Side-chain changes in a minibinder against the bacterial lipoprotein Pal

The site on peptidoglycan-associated lipoprotein (Pal) poses a mixed chemical problem. A strand runs beside a helix bearing nonpolar side chains, and both are bordered by acidic, basic and hydroxyl groups. A binder must cover the nonpolar surface while compensating nearby polar groups for the water they lose. All structures and binding effects described here are computed, not measured.

Target sequence: MCKAQGGVLQSSASQKLGACEVKAVYFGFDDATLEPETRKQLDEDFQCLQQAAFRRAILSGHTDERGTTEYNLALGMRRADAVKKYLAGLGIDFRRLKAVSYGKERPADPGHDEAAWSRNRRVELSTEQ

Starting binder, 68 residues: GPPPDDDVNFPLVIEKLDDENGNPEFDFHLKPKKGPISPSDVEVLRRIMRRMGLSDEKIERTLAELLA

Folding the sequences together gives this model.
């Protein structure tokens, strides 16, 4: 059950890791900067990751549809790298952090407006064994 | 800002995992959406790999593996 019942599509890319979950973080247009709210979410994700057994954490960067595939693959990687550097700075061994970029190819919301695009500008966090 | 949209014939996923010295190692995963990869798609792939910092020699080896 969703904790908040909002409008049409309210989804977050999240993954349960035992008793906690890691949640996606979001970005502004054409931007890979980690805003203070984003850093707070990453601090929570970090604490969750520390409680889990995993071989690697996967940081998957995504963009909205605007721009070339080439440009967006690079932007997605910059976003994933920003998250990687932040988590490594908190203490996760950087060799256990894999950055992945999907560019614009895996939208969370396929719509063509700012509401959809804001949900697509993201880094998702997951683990592998 | 980002350049204008394009419509290339491949989804590409780039994975980056740093080695113990902090040097990046890239792995490319290609899955064509709509039939075979065109020569212009190959040029886009080459540009992407160059942007990621691969040498020309590494780019050609990577392309040969991806398109084999």
């Amino acid at each position: 059950m969703c904790k908040a019942q909002g409008g049409v599509l309210q989804s977050s890319a999240s993954q349960k890791l035992g008793a906690c979950e890691v949640k996606a973080v979001y970005f502004g247009f054409d931007d890979a900067t980690l805003e203070p709210e984003t850093r707070k979410q990453l601090d929570e994700d970090f604490q969750c990751l520390q409680q889990a057994a995993f071989r690697r954490a996967i940081l998957s960067g995504h963009t909205d549809e605007r721009g070339t595939t080439e440009y967006n693959l690079a932007l997605g990687m910059r976003r994933a790298d920003a998250v990687k550097k932040y988590l490594a700075g908190l203490g996760i061994d950087f060799r256990r952090l894999k950055a992945v970029s999907y560019g614009k190819e895996r939208p969370a919301d396929p719509g063509h407006d700012e509401a959809a695009w804001s949900r697509n500008r993201r880094v998702e966090l997951s683990t592998e064994q | 800002g980002p350049p204008p949209d394009d419509d290339v014939n491949f989804p590409l996923v780039i994975e980056k995992l740093d080695d113990e010295n902090g040097n990046p190692e890239f792995d490319f995963h290609l899955k064509p959406k709509k039939g075979p990869i065109s020569p212009s798609d190959v040029e886009v792939l080459r540009r992407i790999m160059r942007r990621m910092g691969l040498s020309d020699e590494k780019i050609e080896r990577t392309l040969a593996e991806l398109l084999a």

Target residues are labelled as Pal's, and all others belong to the binder. Each mutant is made from, and compared with, the parent sequence, meaning the best design up to that point.

The first mutant, M52F, changes a methionine in the binder's first helix that rests against Pal A74. Versus the parent sequence, it is probably an equally good binder, and it is not kept. The ring reaches Pal M77 as well, and D7 gains a salt bridge to Pal K104, but P2 and P3 lose some packing. These gains and losses may cancel.

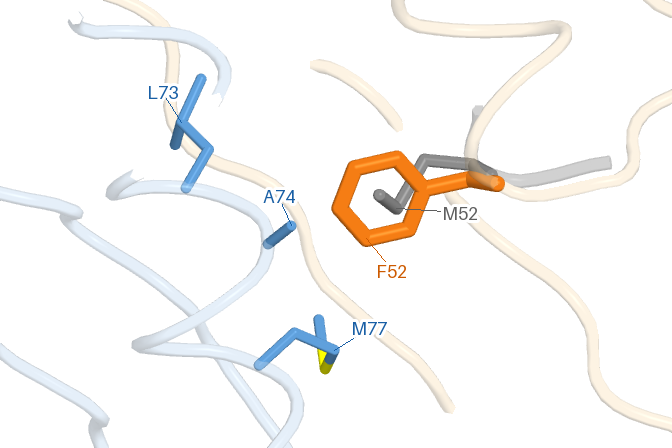
M52F beside Pal L73, A74 and M77, with the old side chain gray, the new one orange and target residues blue. Each close-up shows one of several predicted models, with close polar atoms joined by dashes; only those that persist from model to model count as bonds in the text.

The next mutant combines V8P, L17M and D18E. Loop residue V8 grazes Pal T69. In the first strand, L17 lies against Pal R56 and K98, while D18 pairs with Pal K84 and touches Pal F94. The predicted verdict on binding is strongly unfavorable. No reliable bound arrangement emerges. Proline may restrict the loop, or the longer acid may fit poorly, but the causes cannot be separated.

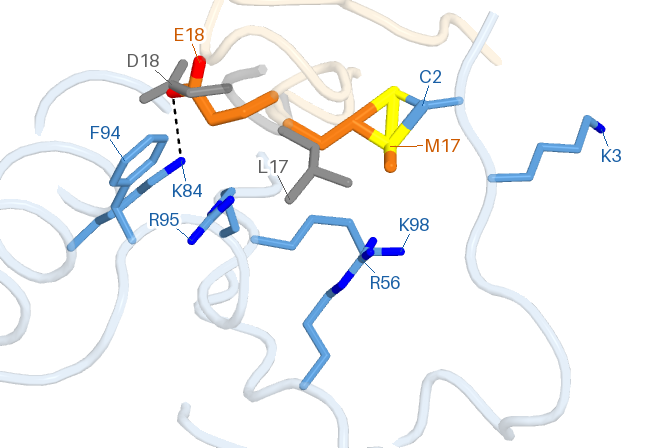
L17M and D18E with Pal residues including R56, K84, F94 and K98.

D7N, L17M and M52F change, respectively, a loop residue with no lasting target contact, the leucine on Pal R56 and K98, and the methionine on Pal A74. For this mutant, predicted association is favored over the parent sequence, and all three changes are carried forward. N7 stays free, M17 keeps the leucine's partners, and F52 spans Pal L73, A74 and M77. R47 also settles against Pal E70. Broader nonpolar coverage may help, but M52F alone was neutral, so credit belongs to the combination.

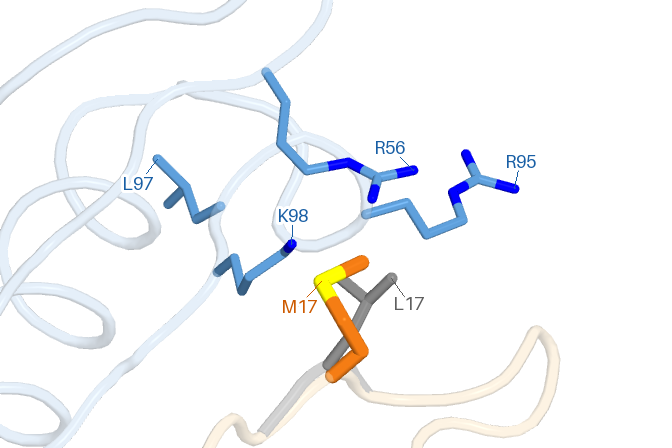
L17M with Pal R56, R95, L97 and K98.

In the mutant L12K, G22K and R47E, the original strand leucine contacts Pal L73, the glycine skims Pal F94, and the helical arginine forms a salt bridge with Pal E70. Against the parent sequence, these changes are predicted to leave a far poorer binder. The complex cannot be modelled with confidence. A charge beside Pal L73 and an acid facing Pal E70 are both plausible liabilities, though neither is tested alone.

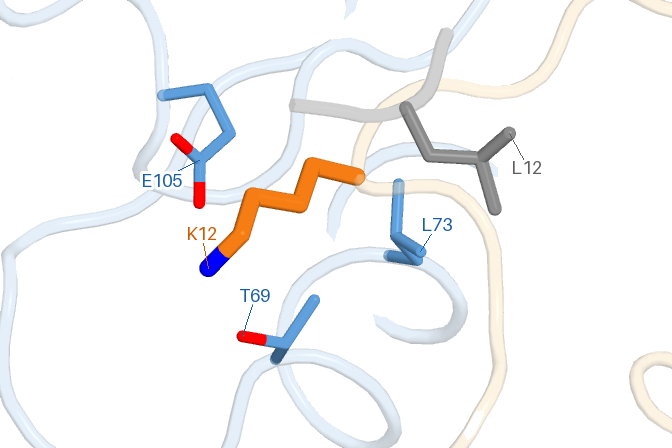
L12K with Pal T69, L73 and E105.

E15F replaces a strand glutamate that lies across Pal K98 and V100 and pairs with the lysine's charge. Its computed effect on binding is negative. Phenylalanine touches both residues but cannot form the salt bridge, which suggests that charge pairing is worth more here than added nonpolar surface.

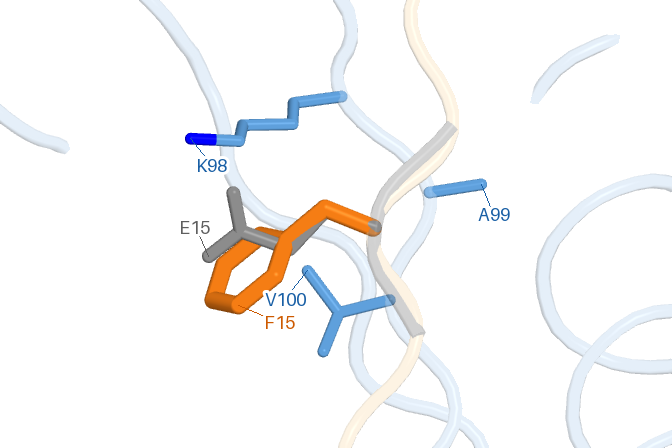
E15F with Pal K98, A99 and V100.

D56P changes an aspartate in the binder's second helix that has no persistent contact with Pal. The change is expected to leave binding about as it is, and it is not adopted. Proline also stays clear of the target, consistent with a position outside the interface.

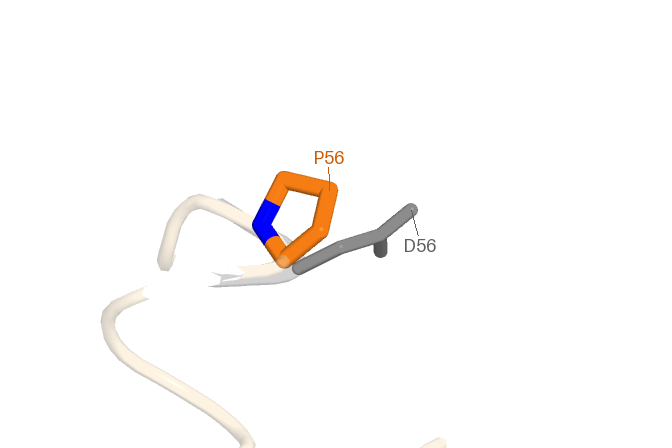
D56P, with no target residue near enough to be drawn.

F52Y adds a hydroxyl to the ring covering Pal L73, A74 and M77. Versus the parent sequence, this mutant is probably the weaker binder. Tyrosine only brushes those residues, and neighboring R51 loses its packing on Pal E70 and A74. Since methionine and phenylalanine are both accommodated, the likely difficulty is fitting a polar tip against a nonpolar patch.

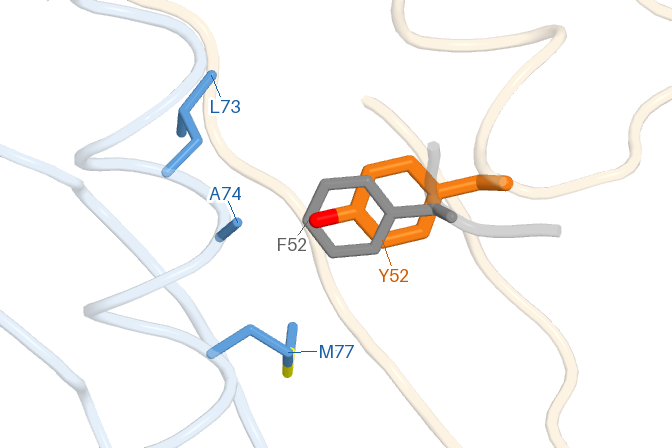
F52Y with Pal L73, A74 and M77.

K31E, I48V and R51N are made together. K31, in the second strand, has no steady partner on the target. In the first helix, I48 touches Pal E70, while R51 lies against Pal E70 and A74 and pairs with the acid. The predicted verdict is neutral, and the parent sequence stays. N51 gives up the arginine's contacts, but E31 forms a salt bridge with Pal R106 and V48 touches Pal E70 and L73. One ion pair may be compensating for another.

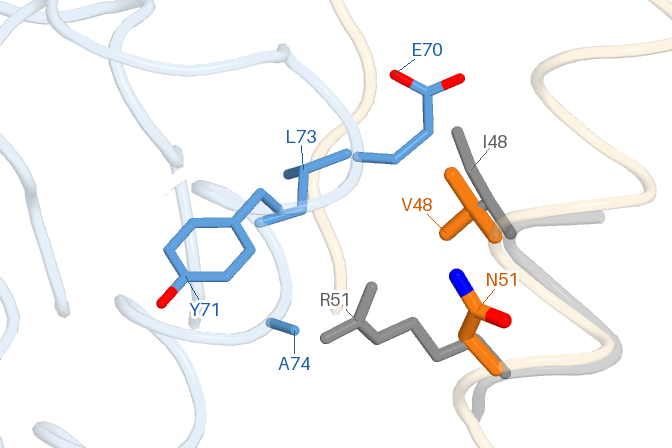
R51N and I48V with Pal E70, Y71, L73 and A74.

V13L lengthens a strand residue that sits against Pal Y102. For this mutant, modelled association is disfavored relative to the parent sequence. Leucine keeps Pal Y102 and adds Pal V100, so the contacts do not explain the loss. Valine's branching near the backbone, which suits an extended strand, may matter more than reach.

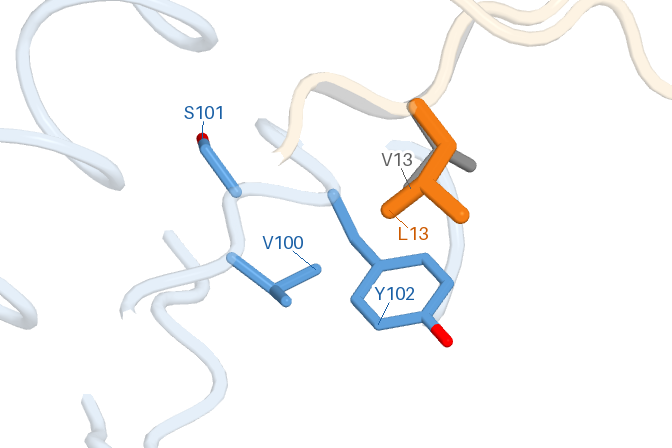
V13L with Pal V100, S101 and Y102.

D6P, L12N and I14S alter the loop and strand together. D6 lies against Pal T68 and T69, hydrogen bonding to the latter's backbone and side chain. L12 touches Pal L73, and I14 covers Pal L73 and M77 while its backbone pairs with Pal S101. The set is predicted to leave a poorer binder. The binder shifts position: P6 disengages, N12 moves to Pal Y102, and S14 touches Pal V100 without the former backbone bond. Losing both nonpolar side chains and the loop's hydrogen bonds plausibly lets the strand slip.

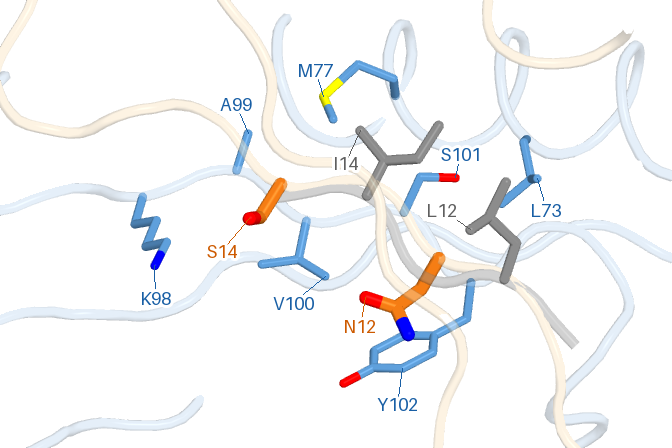
I14S and L12N with Pal residues including L73, M77, V100, S101 and Y102.

D6V, M17L and R47L replace the aspartate bonded to Pal T69, the methionine on Pal R56 and K98, and the arginine paired with Pal E70. Their computed effect on binding is negative. L17 keeps the same partners, V6 moves to Pal E70 and bonds through its backbone, and L47 leaves the target. Although N7 now bonds to the backbone of Pal T69, the rearranged loop apparently does not repay the polar contacts lost.

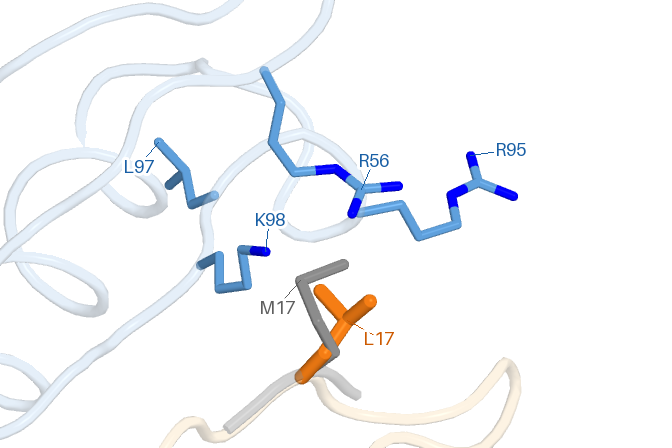
M17L with Pal R56, R95, L97 and K98.

V8A trims a loop valine that, in the current parent sequence, rests on Pal T69. It is expected to leave binding essentially as it is, and valine is retained. Alanine scarcely reaches the threonine, suggesting that this peripheral contact contributes little.

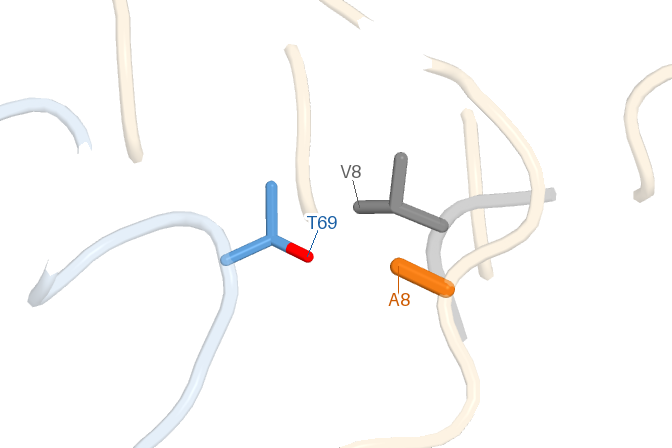
V8A beside Pal T69.

D6M, V8Q and R47H change both of those loop residues on Pal T69, along with the arginine at Pal E70. Versus the parent sequence, this mutant is probably much the weaker binder. It yields no dependable docked structure. Methionine cannot reproduce aspartate's hydrogen bonds, and histidine is shorter than arginine and mostly uncharged, so two polar anchors may be failing together.

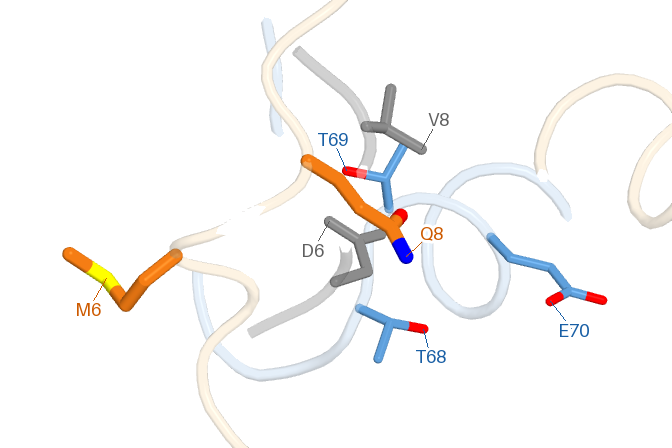
D6M and V8Q, laid onto the parent's pose, with Pal T68, T69 and E70.

The next mutant carries P3N, K16Q and F52Y. P3 contacts Pal T68, and F52 covers Pal L73, A74 and M77. K16 lies along Pal M77, forms a salt bridge with Pal D81 and pairs its backbone with Pal A99. The predicted verdict is unfavorable. N3 and Y52 make only glancing contact, while Q16 keeps the packing and backbone bond but trades the salt bridge for a hydrogen bond. F52Y is already detrimental alone, so the cost of the other changes is unknown.

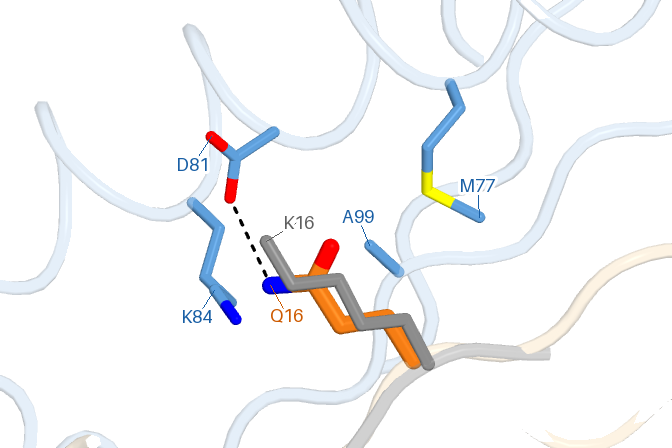
K16Q with Pal M77, D81, K84 and A99.

D6K, P11N and L12N replace the aspartate at Pal T68 and T69, a strand proline against Pal E105, and the leucine on Pal L73. Predicted association is disfavored relative to the parent sequence. K6 finds no stable partner and N11 hardly reaches Pal E105, although N12 still touches Pal L73. Lost loop hydrogen bonds and asparagine's weak preference for strands could both contribute.

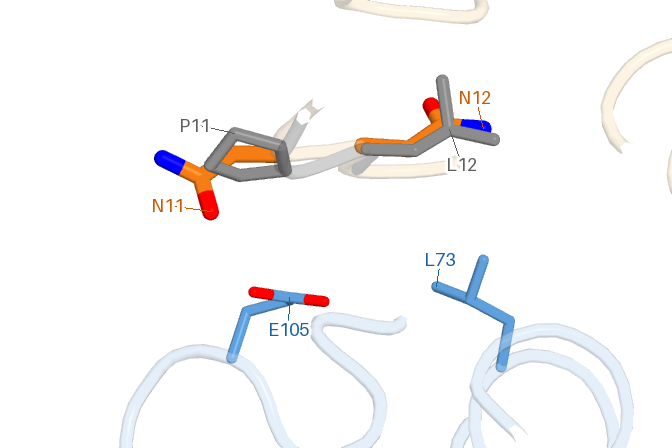
L12N and P11N with Pal L73 and E105.

D6Y, L12Y and K16R enlarge the residues that meet Pal T69, L73 and D81, respectively. Against the parent sequence, they are predicted to leave a much poorer binder. No trustworthy binding geometry is found. Arginine preserves the positive charge, but the combined bulk may crowd the interface, and no single change can be blamed.

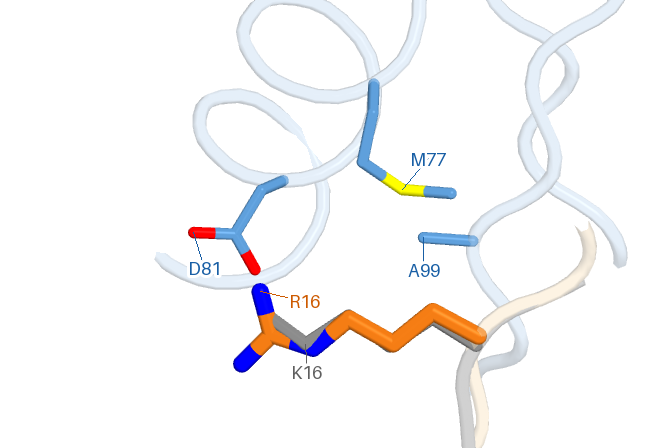
K16R with Pal M77, D81 and A99.

I48D puts an acid in place of the helical isoleucine that contacts Pal E70. Its computed effect on binding is strongly negative. This change alone leaves the binder without a credible placement. Aspartate would face a like charge on Pal E70 and lie near nonpolar Pal L73, so repulsion and the cost of shedding water are likely causes.

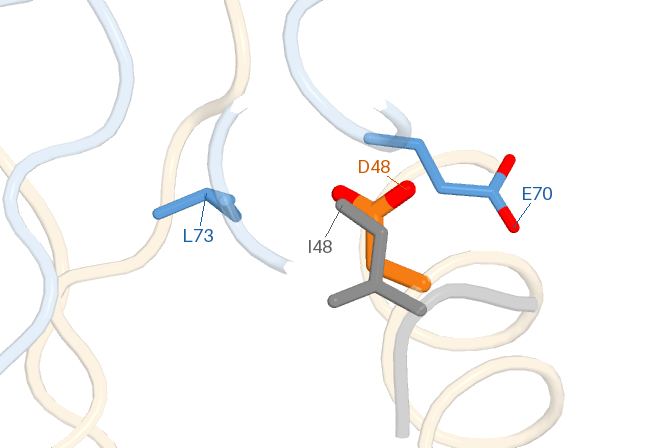
I48D, laid onto the parent's pose, with Pal E70 and L73.

P11I replaces the proline that meets Pal E105 near the start of the first strand. It is predicted to strengthen binding greatly, and the mutant becomes the parent sequence. Isoleucine keeps that contact, F10 now rests on Pal T69, and K33 recovers the salt bridge to Pal E105 seen in the starting design. Unlike proline or asparagine, isoleucine strongly favors a strand, so it may help by organizing the backbone and positioning nearby residues.

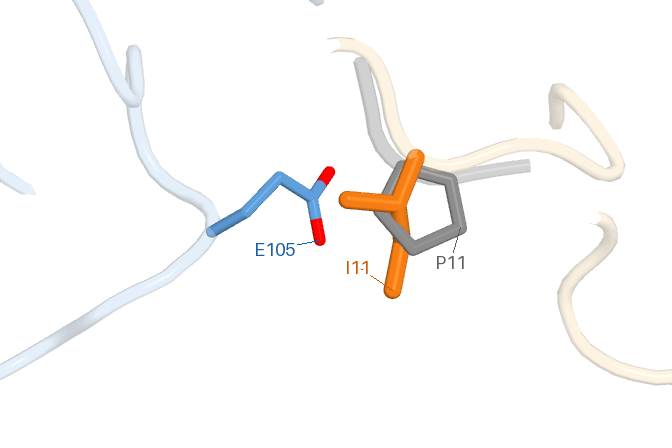
P11I beside Pal E105.

I48P changes the isoleucine that now touches both Pal E70 and L73. Versus the parent sequence, this mutant is probably the weaker binder. Proline keeps both partners, but F10 loses Pal T69. Lacking a backbone amide hydrogen, proline may distort the helix, which would explain why it fares poorly where valine was tolerated in combination.

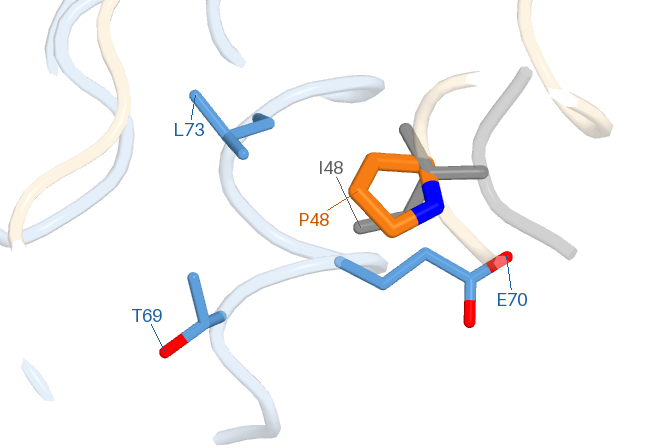
I48P with Pal T69, E70 and L73.

The best design overall carries D7N, P11I, L17M and M52F. It has a confidently modelled interface and is predicted to bind far better than the starting design.

Final sequence: GPPPDDNVNFILVIEKMDDENGNPEFDFHLKPKKGPISPSDVEVLRRIMRRFGLSDEKIERTLAELLA

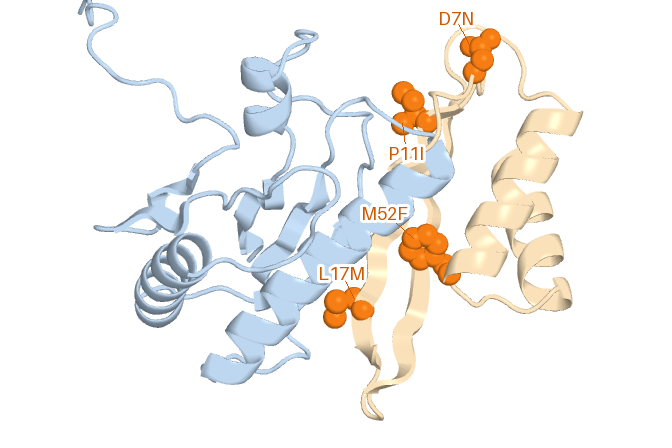
The whole final complex, with Pal pale blue, the binder pale orange and side chains that differ from the start as orange spheres.

The predictions favor a binder that lays a strand along Pal's own, with the backbones of I14 and K16 bonded to Pal S101 and A99. That strand does best with branched nonpolar residues, notably isoleucine at 11 and valine at 13. L12, I14 and F52 cover the nonpolar patch around Pal L73, A74 and M77, and the adjoining position 48 suits a helix-compatible aliphatic side chain.

Around this core, the predictions favor complementary polar groups: E15 for Pal K98, K16 for Pal D81, D18 for Pal K84, K33 for Pal E105, R47 for Pal E70 and D6 for Pal T69. Only E15 is tested alone. The others rest on modelled contacts or combined changes, although every mutant lacking D6 or R47 fares worse. Positions 8 and 56 tolerate alanine and proline, respectively, and R51 can be lost in at least one combination. The changes to avoid are an acid or proline at 48, tyrosine at 52, leucine at 13, a return to proline at 11, and an aromatic ring in place of the charge at 15.